The target is a DUF167 domain-containing protein from Thermithiobacillus: MSQAAPAPYRWVAGDLILSVHVQPGAKRTQVAGLHAGAVKIRLQARPVEGAANAALIAFLAEQFGLPRKAVQILQGESSREKRLRLRTPAPERVAAVLQSWVLQA

The starting binder is a nanobody, numbered sequentially along its chain: EVQLQESGGGLVQAGGSLRLSCAASGSTFSRYSVGWYRQAPGKQREVVAVILGDGIPFYVDSVKGRFTISRDNAKNTVYLQMNSLKPEDTAVYYCNVADLRVLRVIEWGKGTLVTVSS

A model of the two together, with the target as the first chain:
């Protein structure tokens, strides 16, 4: 395959599907580039499943200007590798967030 | 690979206008995002405007209505039209090219100085 790797995100009918790799137990929540094609996110949360998932949902909701209920884990609730659905984020907000993450990485 | 060169900086009186250019060489960048950033003395670099490969622009509030980002894919060039300039717009302006599919900056430009006198 000579084509570029697929993006860690895609649009599906106005929703954003995002692939992440989470690292709980960090002092501050921050995006740290990619890990195996997923957005690597260091989370300020205890390294237990419920706390990490809640922190991830809160972080993404804040970043994309969404209520927490609009952020849903589709796959990987018990895994560091997760796929999430963000319901109807504004496209210009998505552009700003992704550009900000590029600079942090 | 991609190399970037900013141009169009200079000294201008408050209320004036400048047009910055960010020209890419080596390969086409029409599918990448292009961002303009600025850094004033003693301050951190901040985003000014971004234009995505699909043409969606983003502006920070402090420049909205005054600055316009545009791209000419035939020339591999992105422009920043800066109108109604204020002394607080004084900074070195940098462009970058990024691939949002892999969340990486491809290249930064070297910067062009804009000085707005009162």
């Amino acid at each position: 395959m000579s084509q570029a790797a697929p993006a860690p995100y895609r649009w599906v009918a106005g929703d954003l599907i995002l692939s992440v790799h989470v690292q709980p137990g960090a002092k501050r929540t921050q995006v740290a580039g990619l890990h195996a094609g997923a957005v690597k996110i260091r989370l300020q949360a205890r390294p237990v499943e419920g706390a990490a998932n809640a922190a991830l949902i809160a972080f993404l909701a804040e970043q994309f200007g969404l209520p927490r209920k609009a952020v849903q884990i589709l796959q990987g609730e018990s895994s560091r590798e997760k796929r999430l659905r963000l319901r109807t984020p504004a496209p210009e907000r998505v552009a700003a967030v992704l550009q900000s993450w590029v600079l942090q990485a | 690979e991609v190399q970037l060169q900013e141009s169009g900086g200079g000294l201008v009186q408050a209320g004036g206008s400048l047009r910055l250019s960010c020209a890419a060489s080596g390969s086409t960048f029409s599918r990448y995002s292009v961002g303009w950033y600025r850094q004033a003395p003693g301050k951190q670099r901040e985003v000014v405007a971004v234009i995505l490969g699909d043409g969606i622009p983003f502006y920070v509030d402090s420049v909205k209505g005054r600055f316009t980002i545009s791209r000419d894919n035939a020339k591999n060039t992105v422009y920043l039209q800066m109108n109604s300039l204020k002394p607080e717009d004084t900074a070195v302006y940098y462009c970058n090219v990024a691939d949002l599919r892999v969340l990486r900056v491809i290249e930064w430009g070297k910067g062009t100085l804009v000085t707005v006198s009162s």

All structures and binding effects described here are computed, and none has been measured.

## Step 1: position 105

What does leucine in place of Val105 do in the binder's CDR3 loop?

It is predicted to boost binding, and it enters the parent sequence, the design on which later substitutions build. Both side chains rest against Val102 in a target helix. Leucine gains no new partner, but its longer reach may fit this hydrophobic spot better.

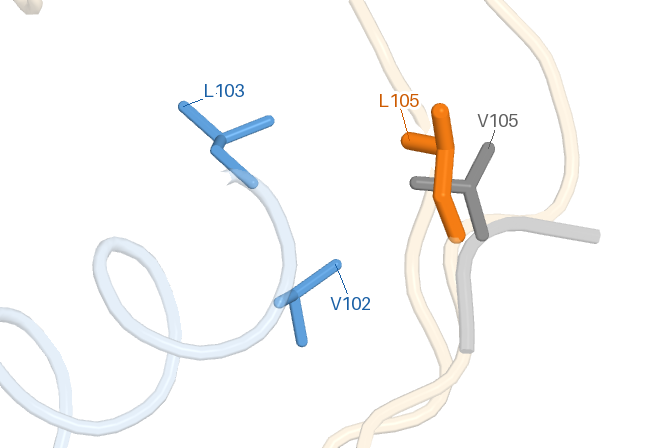
Leucine (orange) in place of binder Val105 (gray), with target Val102 and Leu103 in blue. Here and below, any dashes link polar atoms that lie close in one sampled model; the text follows the consensus of the predictions, so the two can differ.

## Step 2: position 58

How does tyrosine in place of Phe58, in CDR2, fare?

Predicted binding is essentially unchanged, so phenylalanine stays. The old ring lies against target Ala96, and tyrosine reaches target Glu92 as well, without evident benefit.

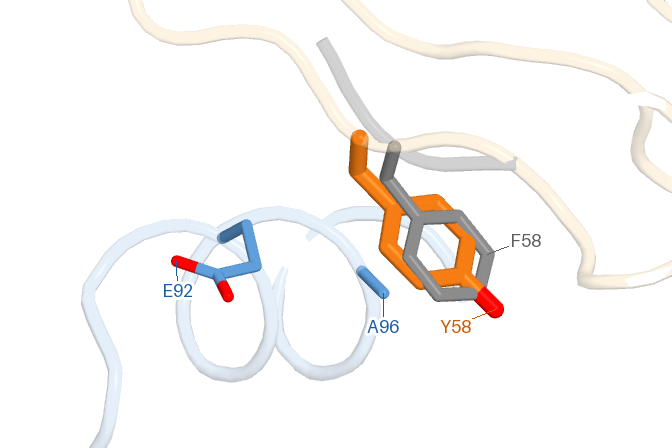
Tyrosine in place of binder Phe58, with target Glu92 and Ala96.

## Step 3: position 105

What happens with tyrosine in place of Leu105 in CDR3?

This is expected to hurt binding severely, and leucine is kept. Whereas leucine sits against target Val102, the tyrosine variant cannot be placed reliably on the target. The large, rigid ring may be too bulky here.

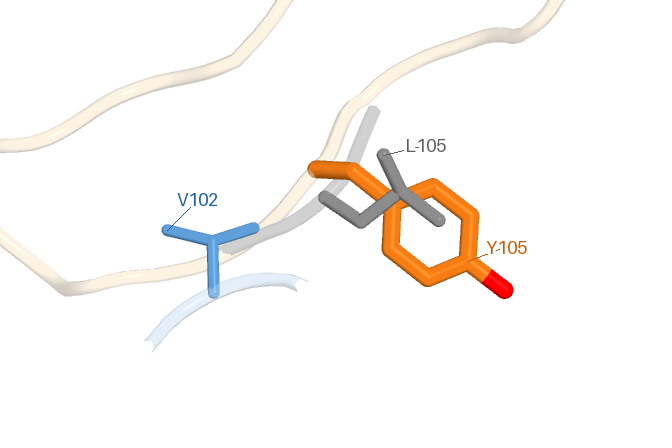
Tyrosine in place of binder Leu105, with target Val102.

## Step 4: position 98

What about tyrosine in place of Ala98, also in CDR3?

Predicted binding is greatly reduced, so the parent sequence retains alanine. Its methyl group meets target Val102, while the variant has no dependable bound structure. There is probably little room for a ring so close to the helix.

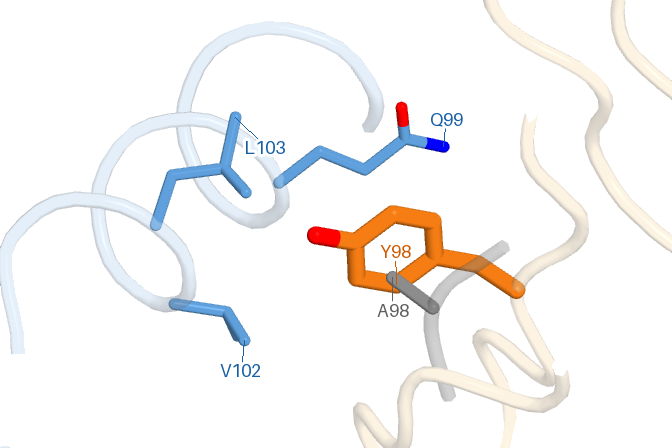
Tyrosine in place of binder Ala98, with target Gln99, Val102 and Leu103.

## Step 5: position 50

How does aspartate in place of Val50, in CDR2, affect the design?

By the model, it is far less likely to bind, and valine remains. Valine leans on target Gln99, but with aspartate the binder's placement becomes uncertain. Burying a charge without a compensating partner is a plausible cost.

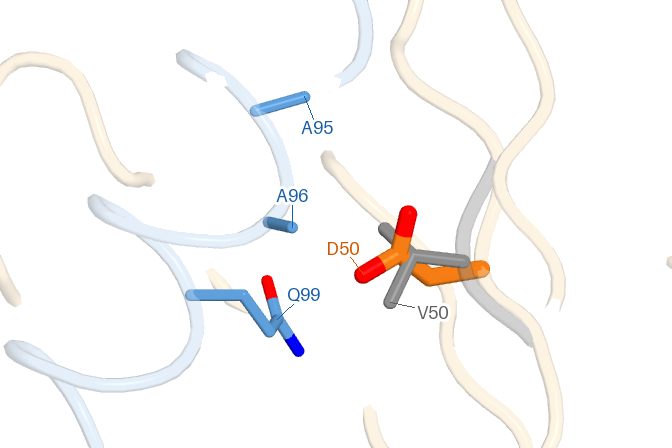
Aspartate in place of binder Val50, laid onto the earlier design's pose, with target Ala95, Ala96 and Gln99.

## Step 6: position 50

And threonine in place of Val50?

Predicted binding holds about level, and the substitution is not adopted. Threonine shares valine's branched shape, which may be why it keeps the contact with target Gln99. A backbone hydrogen bond also appears between binder Leu100 and target Tyr9, with no net gain.

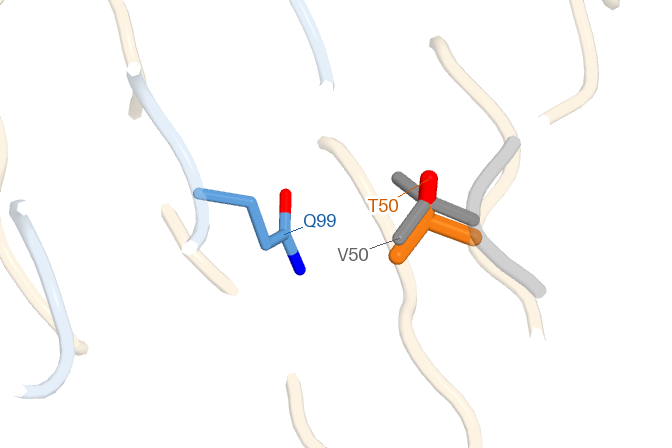
Threonine in place of binder Val50, with target Gln99.

## Step 7: position 57

What comes of glutamine in place of Pro57 in CDR2?

It is expected to enhance affinity and joins the parent sequence. Both residues only graze target Glu92, so the contacts do not explain the gain. Releasing proline's constraint on the backbone is one possibility.

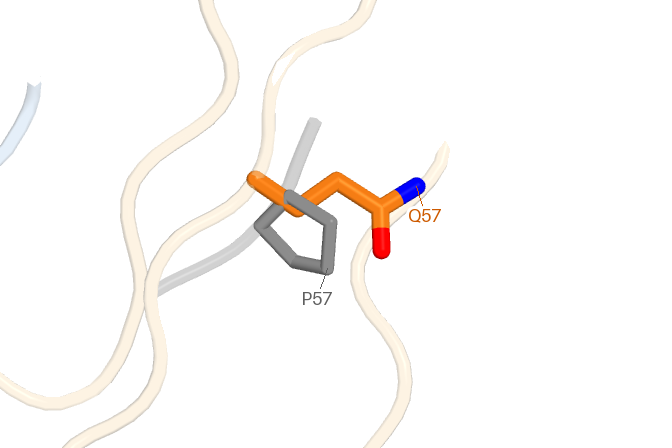
Glutamine in place of binder Pro57, with no target residue near enough to be drawn.

## Step 8: position 50

What does serine in place of Val50 do in CDR2?

Serine is predicted to diminish binding, so valine stays. Firm contact with target Gln99 dwindles to a light touch. Since threonine also has a hydroxyl and is tolerated, the likelier cause is lost bulk.

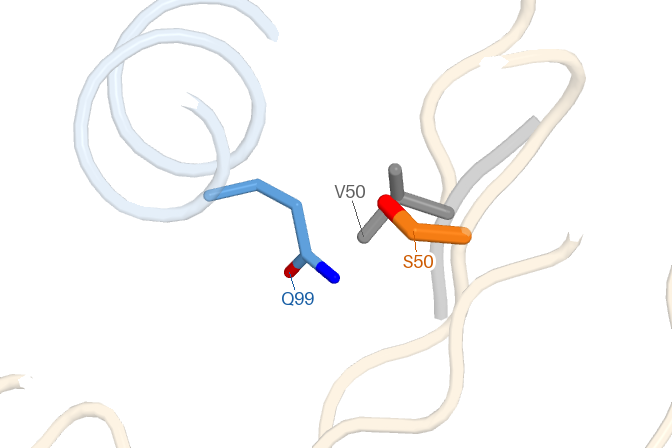
Serine in place of binder Val50, with target Gln99.

## Step 9: position 58

How does tyrosine in place of Phe58 fare now that Gln57 is its neighbour?

Again predicted binding is about the same, and phenylalanine is retained. In this parent sequence it meets both Glu92 and Ala96 of the target, while tyrosine meets only Ala96. Together with step 2, this suggests that the ring's contact with Glu92 matters little.

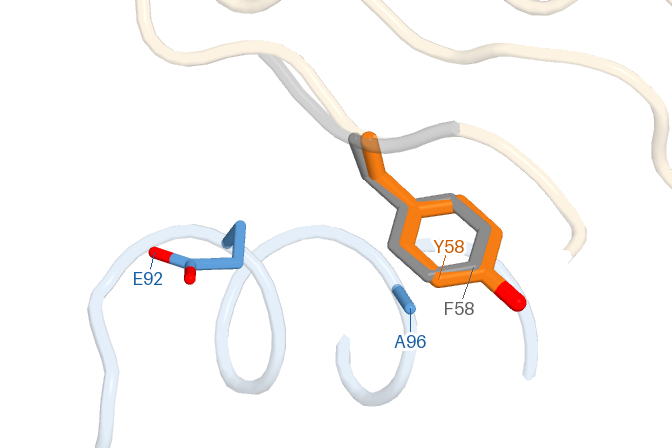
Tyrosine in place of binder Phe58, with target Glu92 and Ala96.

## Step 10: position 105

What is the effect of isoleucine in place of Leu105 in CDR3?

Predicted binding is reduced, and leucine stays. Isoleucine keeps the contact with target Val102 and adds target Leu103. Elsewhere, binder Leu100 and Arg101 pick up target Val102 and Ala7, respectively, while binder Phe58 loses target Glu92. The added contacts do not explain the decline, though branching next to the backbone, as in the original valine, may suit this site less well.

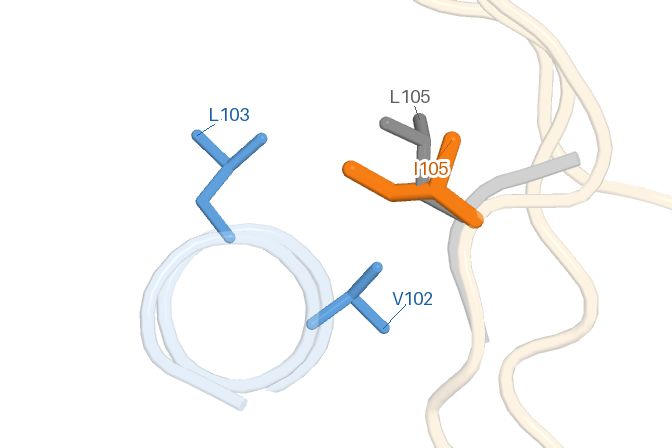
Isoleucine in place of binder Leu105, with target Val102 and Leu103.

## Step 11: position 58

What about tryptophan in place of Phe58 in CDR2?

It is expected neither to help nor to hurt, and the parent sequence stands. The larger ring meets the same target residues, Glu92 and Ala96. This position seems to accept different aromatic rings without rewarding size.

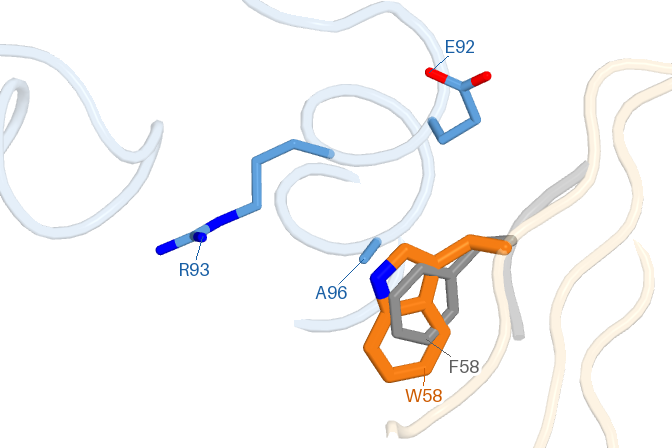
Tryptophan in place of binder Phe58, with target Glu92, Arg93 and Ala96.

## Step 12: position 104

What happens with tryptophan in place of Arg104 in CDR3?

The substitution is expected to reduce affinity and is dropped. Either side chain merely brushes target Val102, so the contacts offer no explanation. Arginine may simply be better suited to a position that could be largely exposed to water.

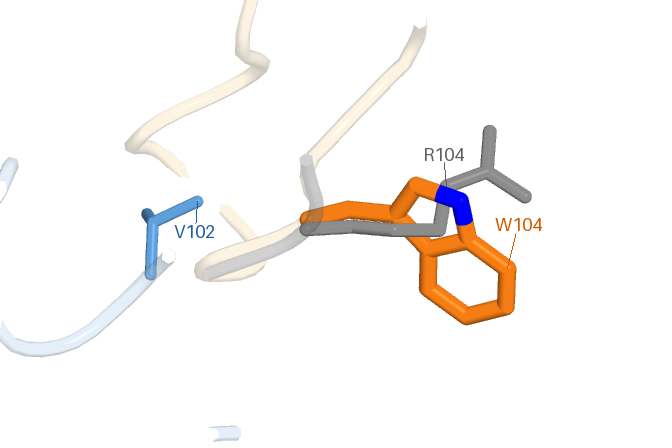
Tryptophan in place of binder Arg104, with target Val102.

## Step 13: position 52

How does threonine in place of Leu52, in CDR2, affect the design?

Predicted binding is improved, and threonine is carried forward. Leucine presses against target Ala95, which threonine hardly reaches. However, binder Ile56 now meets target Glu92, binder Leu103 meets target Leu98, and binder Leu100 forms a backbone hydrogen bond to target Tyr9. The smaller side chain may let both loops settle more closely.

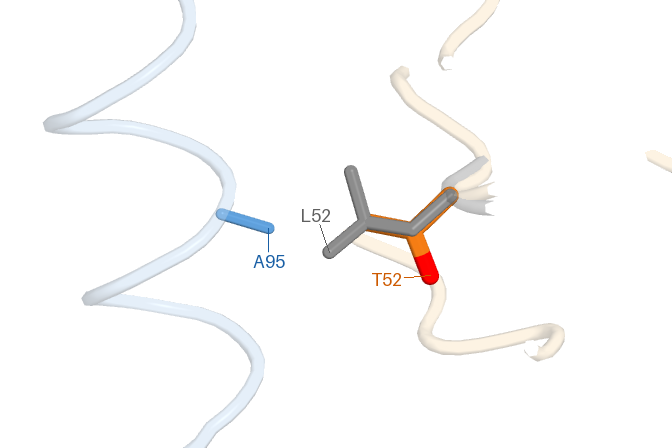
Threonine in place of binder Leu52, with target Ala95.

## Step 14: position 105

What comes of aspartate in place of Leu105 in CDR3?

It is predicted to diminish binding sharply, so leucine is kept. Contact with target Val102 becomes marginal, and binder Leu103 loses target Trp101. A short, charged side chain is probably a poor match for this nonpolar surface.

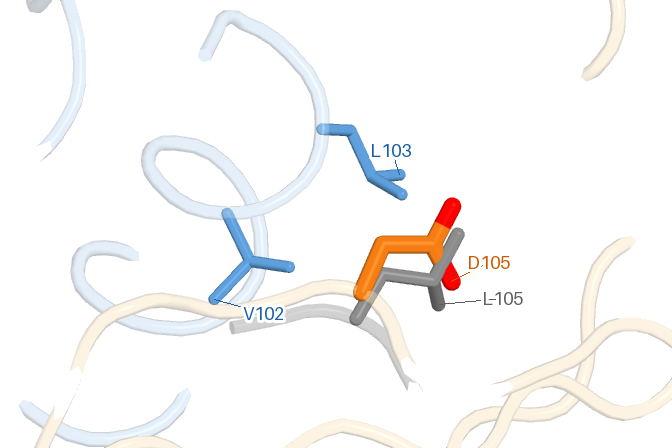
Aspartate in place of binder Leu105, with target Val102 and Leu103.

## Step 15: position 105

And glutamate in place of Leu105?

This variant too is much less likely to bind, by the model, and is set aside. Leucine's close contact with target Val102 gives way to glancing ones with target Val102 and Leu103. The binder's own Leu103 gains target Pro8 but again loses Trp101. Extra length brings no rescue, which points to charge as the problem.

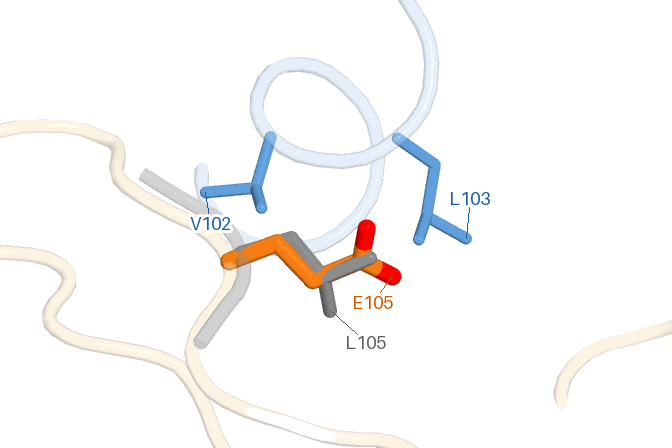
Glutamate in place of binder Leu105, with target Val102 and Leu103.

## Step 16: position 102

What does phenylalanine in place of Val102 do in the binder's CDR3?

It leaves predicted binding much as it was, and valine remains. Valine skims target Ala5 and Leu34. The ring also approaches Pro6 and Ala7 in the target's N-terminal loop, but all these contacts are light, perhaps too light to matter.

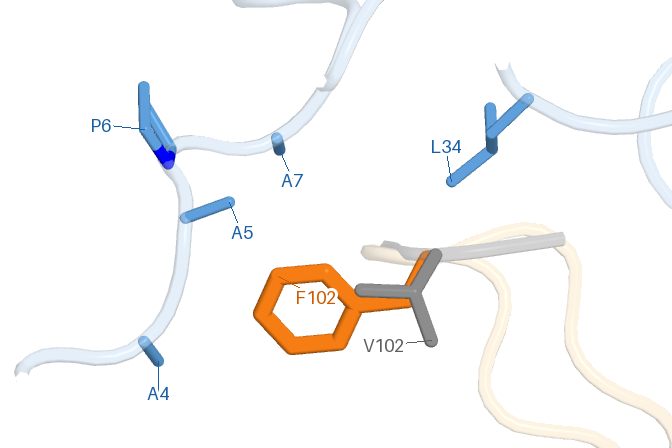
Phenylalanine in place of binder Val102, with target Ala4, Ala5, Pro6, Ala7 and Leu34.

## The resulting design

The best design overall has threonine in place of Leu52, glutamine in place of Pro57 and leucine in place of Val105. Its predicted binding is greatly improved over the start, and its interface is modelled with confidence.

Its sequence is: EVQLQESGGGLVQAGGSLRLSCAASGSTFSRYSVGWYRQAPGKQREVVAVITGDGIQFYVDSVKGRFTISRDNAKNTVYLQMNSLKPEDTAVYYCNVADLRVLRLIEWGKGTLVTVSS

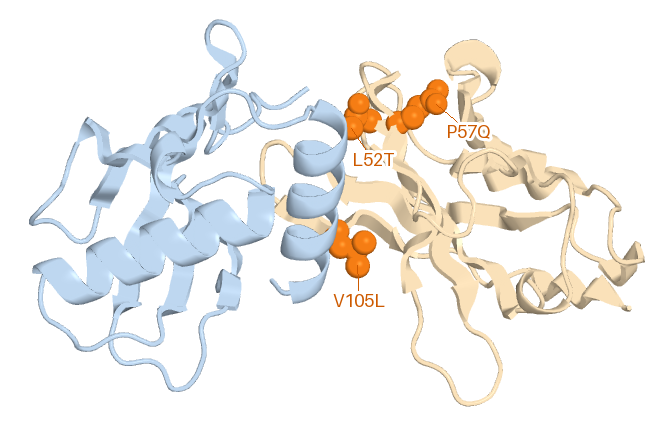
The whole final complex, with the target pale blue, the binder pale orange and the side chains that differ from the start as orange spheres.

## What does this target want from a binder?

The predictions favor hydrogen bonds to target Gln99, surrounded by well-fitted hydrophobic contacts. Binder Ser33, Tyr37 and Asn96 supply those bonds, and Val50 rests against the same glutamine. Binder Ala98 and Leu105 cover target Val102, while Tyr37 and Trp108 cover target Leu103.

The binder's Leu103 nestles among target Leu34, Val39, Leu98, Trp101 and Val102. Binder Leu100 meets target Leu98 and makes a backbone hydrogen bond to Tyr9, and binder Arg101 lies against target Ala7. Toward the start of the helix, binder Ile56 meets target Pro91 and Glu92, and binder Phe58 meets Glu92 and Ala96.

Among the binder residues tried, the predictions favor leucine at 105, small alanine at 98, valine or threonine at 50, threonine at 52, glutamine at 57 and arginine at 104. Phenylalanine, tyrosine and tryptophan serve about equally at 58. The predictions weigh most heavily against acidic side chains at 50 or 105 and tyrosine at 98 or 105, and also disfavor serine at 50, tryptophan at 104 and isoleucine at 105. Matching shape and polarity appears to count for more than adding bulk or contacts.